User: The target is a bacterial sigma-70 family RNA polymerase sigma factor: MRSDREELVRRILLDNYESYYRLAFSYVHQEADAMDIVQEGAYRAMLKADTLREEGFAETWVYRIMINEAKEFLRKNRREYETPDENLPAAEQYRDPDLREALHGLPEAERTLIILRYFEDRQLSEIAEILQENVNTVKSRLYRTLTKLRERLSVSA
The starting design is a 64-residue minibinder: MEESEEERIERIIERAEEEAEELLEYDGDDDDDDEDEYLELYEIHLYIFLGMYLLFASAGLPFR
How does it sit?

Model: Structures and changes in binding are all predicted here, not measured. The binder's first helix forms salt bridges with target Arg117 and Asp121. Its second runs along target Tyr143, Leu146, Leu149, Tyr118 and Phe119, ending with the tail loop beside Arg22 and Phe25.

User: Would Leu23Phe with Ile48Val bind less well than the start?

Model: Yes, it is predicted to bind less well. Binder Leu23, in the first helix, grazes target Lys139 and Leu146, while Ile48, in the second, rests on Tyr118. Valine may cover that ring poorly, but the variant has no reliable pose to inspect.

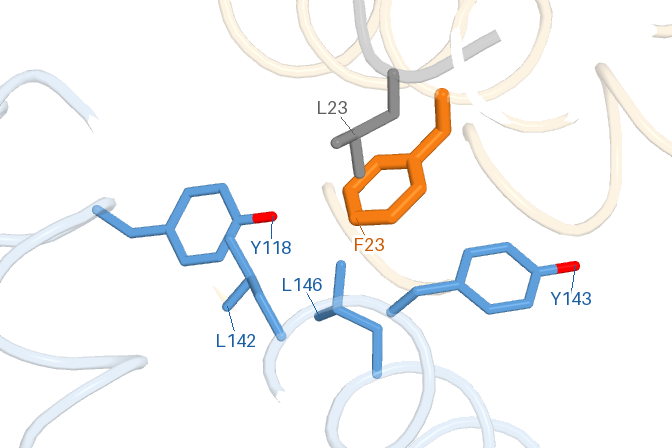
Leu23Phe near target Leu142, Tyr143 and Leu146, with the old side chain gray, the new orange and the target blue. In every panel, a dashed line is a polar contact in that particular model; the description keeps to bonds found in a majority of the models.

User: Is Arg15Gln with Ile44Ala and Phe49Arg a downgrade?

Model: Yes, a large predicted downgrade, with no dependable pose. First-helix Arg15 pairs with target Asp121, and second-helix Ile44 and Phe49 cover Leu146, Leu149 and Tyr118. Losing charge pairing and hydrophobic cover together probably hurts.

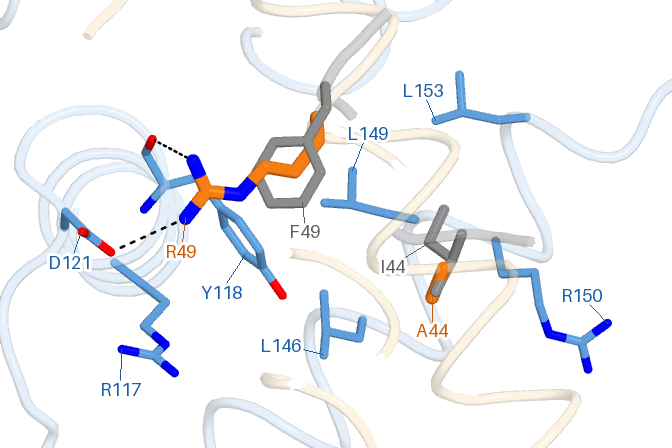
Ile44Ala and Phe49Arg near target Tyr118, Leu146 and Leu149.

User: Does Glu25Gln with Leu41Tyr and Phe56Ala gain or lose affinity?

Model: It loses much predicted affinity, and its placement is uncertain. Binder Glu25 only brushes target Lys139, whereas second-helix Leu41 meets Tyr143 and Phe56 spans Arg22 and Phe119. Alanine cannot replace that ring, a plausible cause.

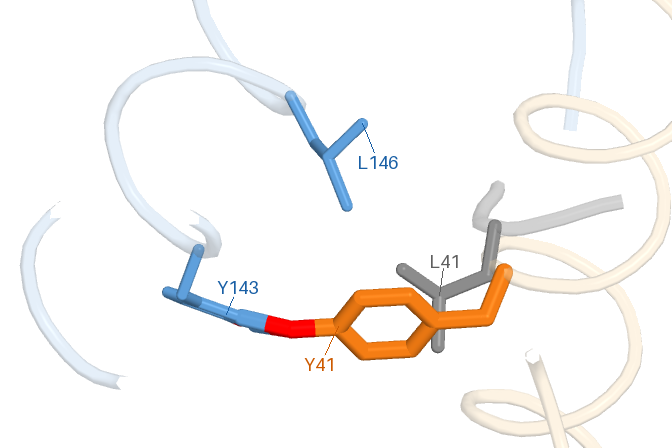
Leu41Tyr near target Tyr143 and Leu146.

User: Would Met52Ile with Ala59Tyr bind less well?

Model: Yes, far less well in the model, which finds no convincing pose. In the second helix, Met52 touches target Tyr118 and Phe119, and Ala59 faces Phe25. Branching or bulk could crowd either spot.

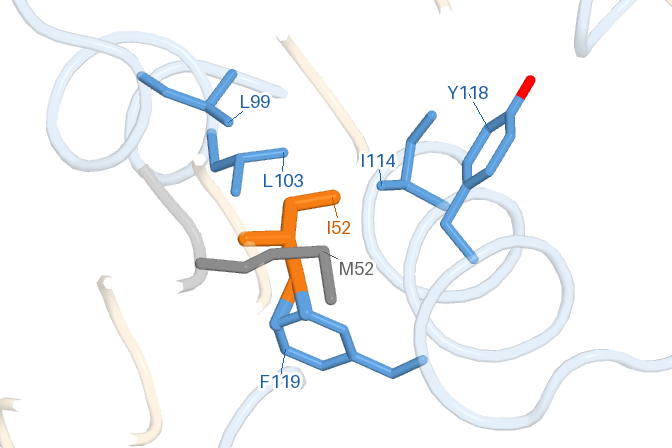
Met52Ile near target Leu99, Tyr118 and Phe119.

User: Should Ile48Asp with Phe56His count as a downgrade?

Model: Yes, a severe computed downgrade, without a settled pose. Both turn polar where the second helix covers target Tyr118 and Phe119, and burying aspartate would likely be costly.

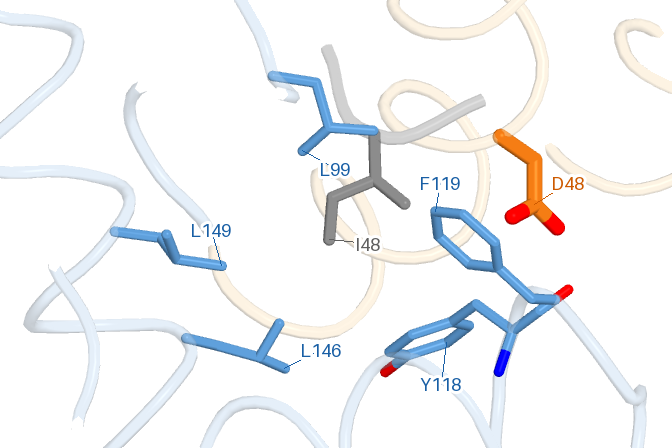
Ile48Asp, laid onto the earlier pose, near target Leu99, Tyr118 and Leu149.

User: What do Tyr47Glu and Met52Ala do to affinity?

Model: Predicted affinity rises, making this the best design so far. In the second helix, Glu47 only skims target Leu153, which tyrosine covered. Ala52 keeps Phe119 but releases Tyr118, and binder Ile48 now reaches Leu149. Smaller side chains may let the helix settle, though neither mutation is isolated.

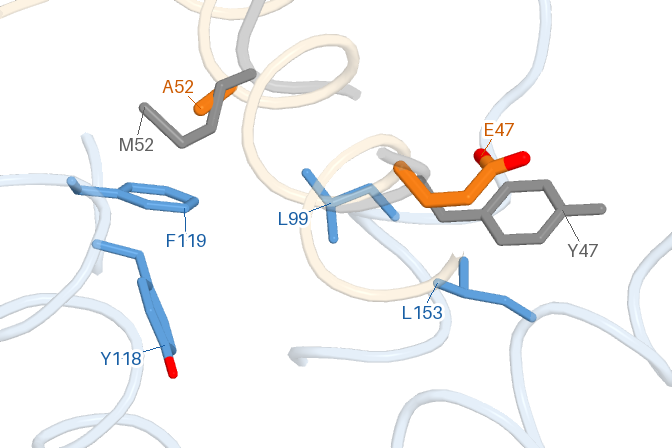
Tyr47Glu and Met52Ala near target Tyr118, Phe119 and Leu153.

User: Would adding Tyr26Ser, Glu37Tyr and Ser58Leu weaken binding?

Model: Yes, greatly by prediction, leaving no reliable pose. First-helix Tyr26 leans on target Lys139; in the second helix, Glu37 hydrogen-bonds to Tyr143 and Ser58 has no steady partner. Losing the ring at 26 is one possible cause.

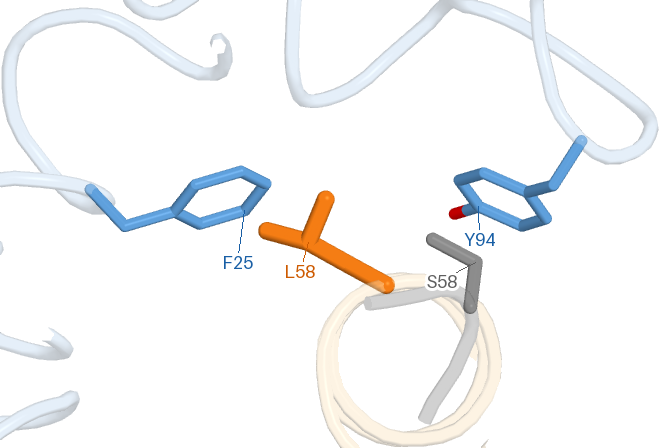
Ser58Leu, laid onto the earlier pose, near target Phe25 and Tyr94.

User: Are Ile44Tyr, Phe56Tyr and Ser58Trp together a step down?

Model: Yes, a steep predicted one, with the pose unresolved. Binder Ile44 fits against target Leu149 and Arg150, and Phe56 against Arg22, Phe25 and Phe119. All three mutations enlarge the second helix's side chains, perhaps beyond the available room.

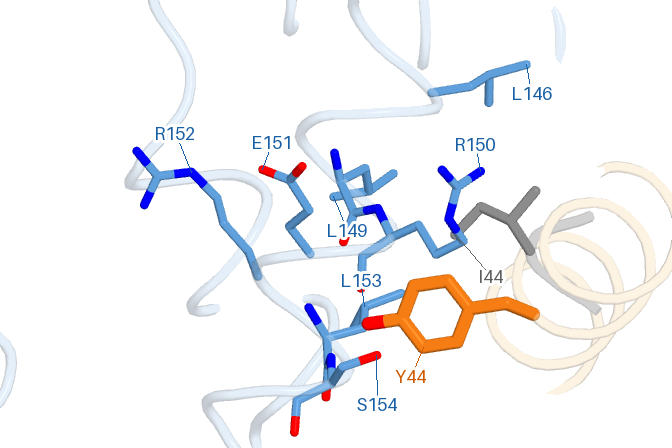
Ile44Tyr, laid onto the earlier pose, near target Leu146, Leu149 and Arg150.

User: Does Tyr26Phe with Leu61Ile gain or lose affinity?

Model: It gains predicted affinity and becomes the best design so far. Binder Phe26 still leans on target Lys139, and Ile61, in the tail, keeps Tyr21, Arg22 and Phe25. The partners are unchanged, so contacts don't explain the gain.

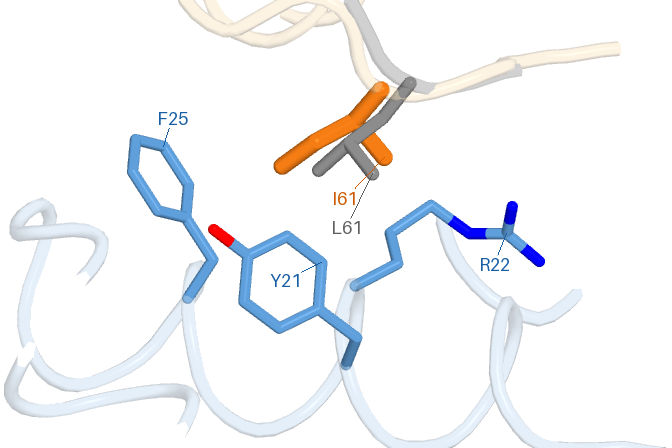
Leu61Ile near target Tyr21, Arg22 and Phe25.

User: Would Ile44Asp with His45Asn bind less well than that?

Model: Yes, far less well in the prediction, and no pose is trustworthy. Mid-helix, Ile44 contacts target Leu149 and Arg150, while His45 hydrogen-bonds to Tyr118. Asparagine can still form such a bond, but aspartate is a poor partner for leucine.

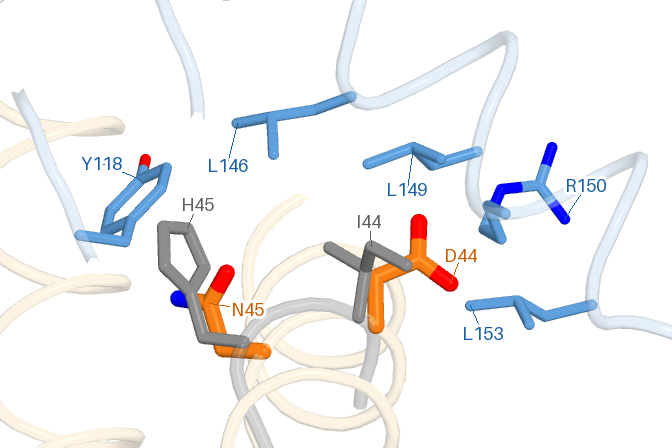
Ile44Asp and His45Asn, laid onto the earlier pose, near target Tyr118, Leu146 and Leu149.

User: Is Glu19Leu with Glu37Leu a downgrade?

Model: Yes, a large modelled downgrade. First-helix Leu19 touches target Arg117 and Tyr118 but loses glutamate's salt bridge to Arg117. Leu37 gives up the hydrogen bond to Tyr143, and binder Arg15 loses its bond to Tyr118's backbone. These polar losses may outweigh the new packing.

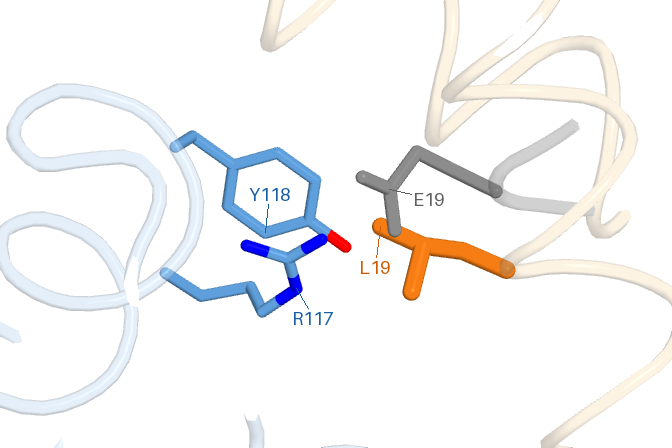
Glu19Leu near target Arg117 and Tyr118.

User: How does affinity respond to Ala20Thr, Asp27Leu and His45Asn?

Model: It is predicted to rise, and all three enter the best design so far. In the first helix, Thr20 has no steady partner, while Leu27 replaces a charge against target Tyr143, plausibly suiting the ring better. Asn45 keeps the Tyr118 hydrogen bond, and binder Glu22 gains a salt bridge to Lys139. Asn45's presence here suggests Asp44 drove the earlier loss.

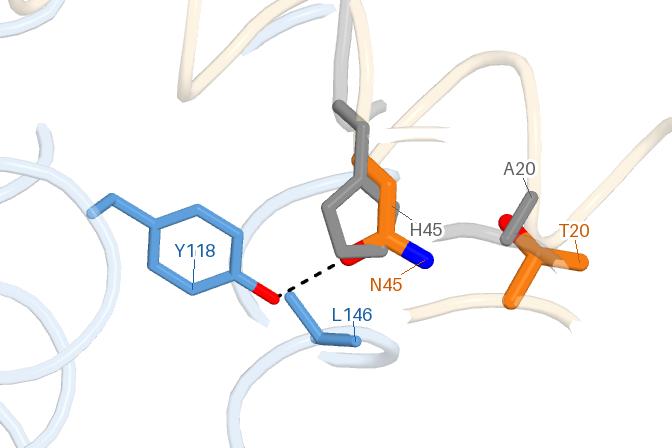
His45Asn and Ala20Thr near target Tyr118 and Leu146.

User: Would Arg15Lys, Ile44Asp and Leu55Ile bind less well?

Model: Yes, the predicted drop is large, with no credible pose. Lysine preserves the charge facing target Asp121, but Asp44 again brings charge to Leu146 and Leu149. Isoleucine could also disturb second-helix Leu55's fit against Leu99, Arg100 and Phe119.

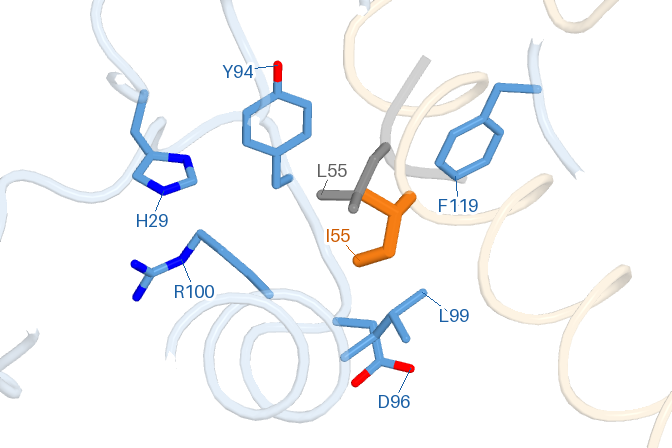
Leu55Ile near target Leu99, Arg100 and Phe119.

User: Should Phe49Leu with Ile61Val be considered a downgrade?

Model: Yes, a large one as computed. Binder Leu49 keeps target Tyr118 but loses Arg117, and Val61 keeps Tyr21 and Arg22 but loses Phe25. Binder Glu22 also switches from Lys139 to Arg117. Both replacements remain hydrophobic, so reach seems to matter.

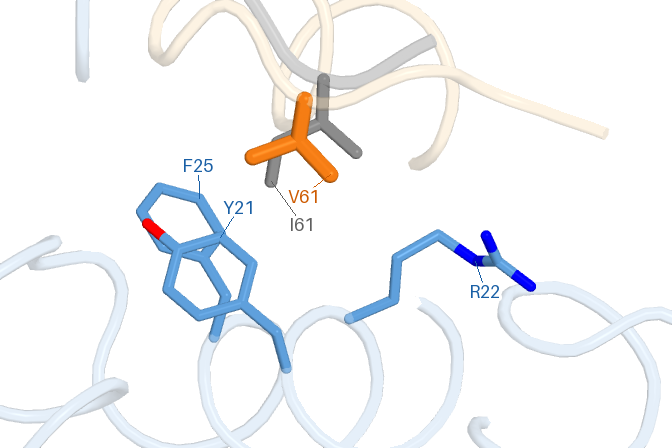
Ile61Val near target Tyr21, Arg22 and Phe25.

User: Does Glu19Gln with Leu23Trp gain or lose affinity?

Model: Neither; predicted affinity is about unchanged, and the pair is not kept. Binder Gln19 trades the target Arg117 salt bridge for a hydrogen bond. Trp23 extends beyond Leu142 to Lys139, Tyr143 and Leu146, while Glu22 loses its bridge to Lys139. Gains and losses may cancel.

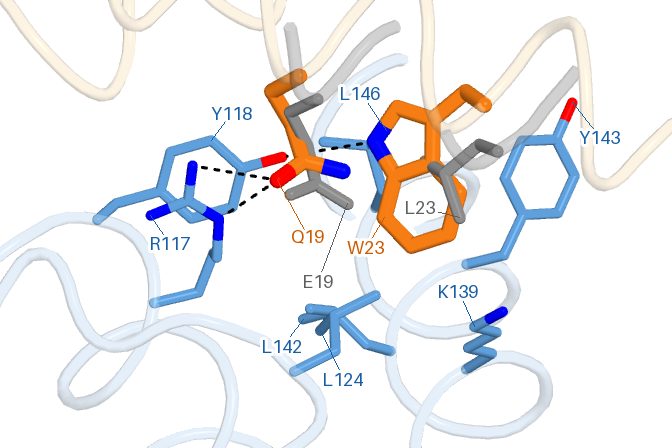
Leu23Trp and Glu19Gln near target Arg117, Lys139, Leu142 and Tyr143.

User: Would Arg15Lys with Glu37Leu bind less well?

Model: No, about as well by prediction, and neither is carried forward. Binder Lys15 retains the salt bridge to target Asp121. Glu37 has no steady partner by now, and leucine only grazes Tyr143. This hints that other mutations caused their earlier losses, though Glu37's surroundings have changed.

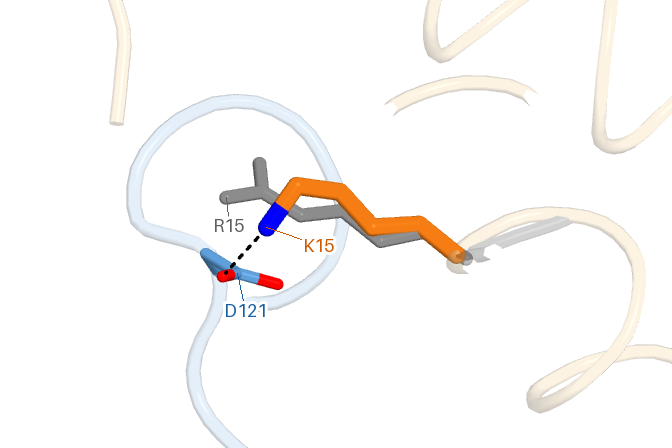
Arg15Lys beside target Asp121.

User: Is Glu40Asp with Glu47Lys a downgrade?

Model: Yes, a large predicted downgrade. In the second helix, Asp40 touches target Arg150 without glutamate's salt bridge, perhaps being too short. Lys47 still meets Leu153 but reverses the charge, and the binder's Glu22 bridge to Lys139 disappears.

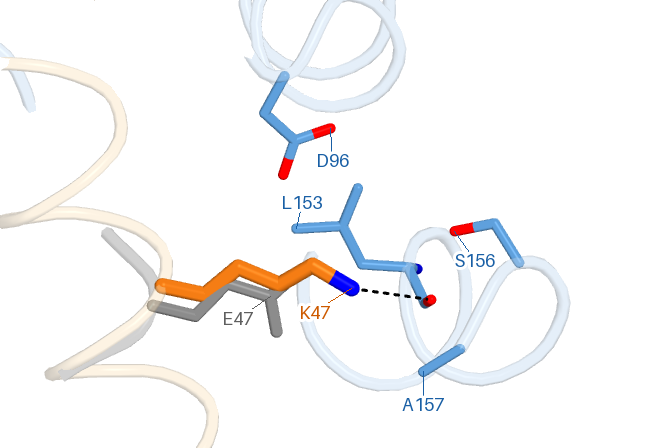
Glu47Lys near target Asp96 and Leu153.

User: Do Arg15Ile, Glu19Phe and Ala59Ser gain or lose affinity?

Model: They lose predicted affinity. Binder Phe19 spreads over target Arg117, Tyr118, Leu124 and Leu142, and Ser59 still meets Phe25. However, the salt bridges from positions 15, 19 and 22 all vanish, and extra packing apparently cannot compensate.

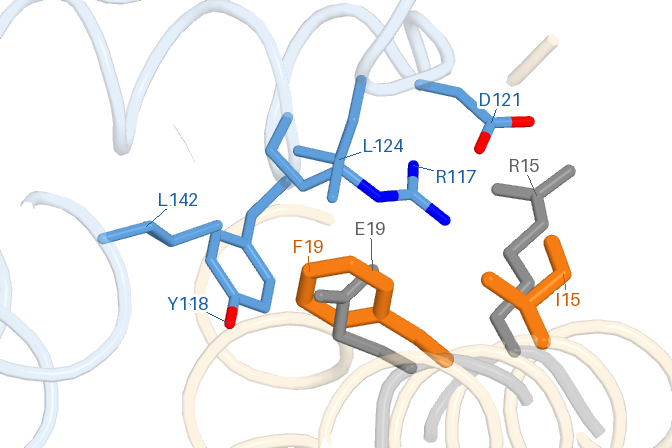
Glu19Phe and Arg15Ile near target Arg117, Asp121 and Leu142.

User: Which design is best overall?

Model: The one from round twelve, carrying Ala20Thr, Tyr26Phe, Asp27Leu, His45Asn, Tyr47Glu, Met52Ala and Leu61Ile. It has a confidently modelled interface and is predicted to bind far better than the start: MEESEEERIERIIERAEEETEELLEFLGDDDDDDEDEYLELYEINLEIFLGAYLLFASAGIPFR

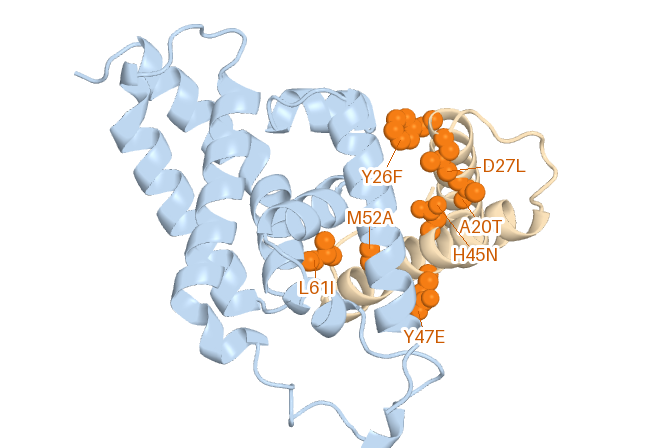
The final complex, with the target pale blue, the binder pale orange and side chains differing from the start as orange spheres.

User: What does this target want from a binder?

Model: The predictions favor a closely fitted hydrophobic face: binder Ile44 on target Leu146 and Leu149, Ile48 and Phe49 on Tyr118, small Ala52 with Leu55 and Phe56 on Phe119, and Ile61 reaching Phe25. Phe26 suits target Lys139, while Leu27 and Leu41 cover Tyr143.

Around that face they favor polar partners: a positive residue at binder position 15 for target Asp121, glutamate or possibly glutamine at 19 for Arg117, Glu22 for Lys139, Glu40 for Arg150, and Asn45 for Tyr118.

They disfavor aspartate at 44 or 48, replacing Phe56, shortening 49 and 61 together, and trading salt bridges for hydrophobic bulk. Since mutations always come in groups here, each single-position preference remains an inference.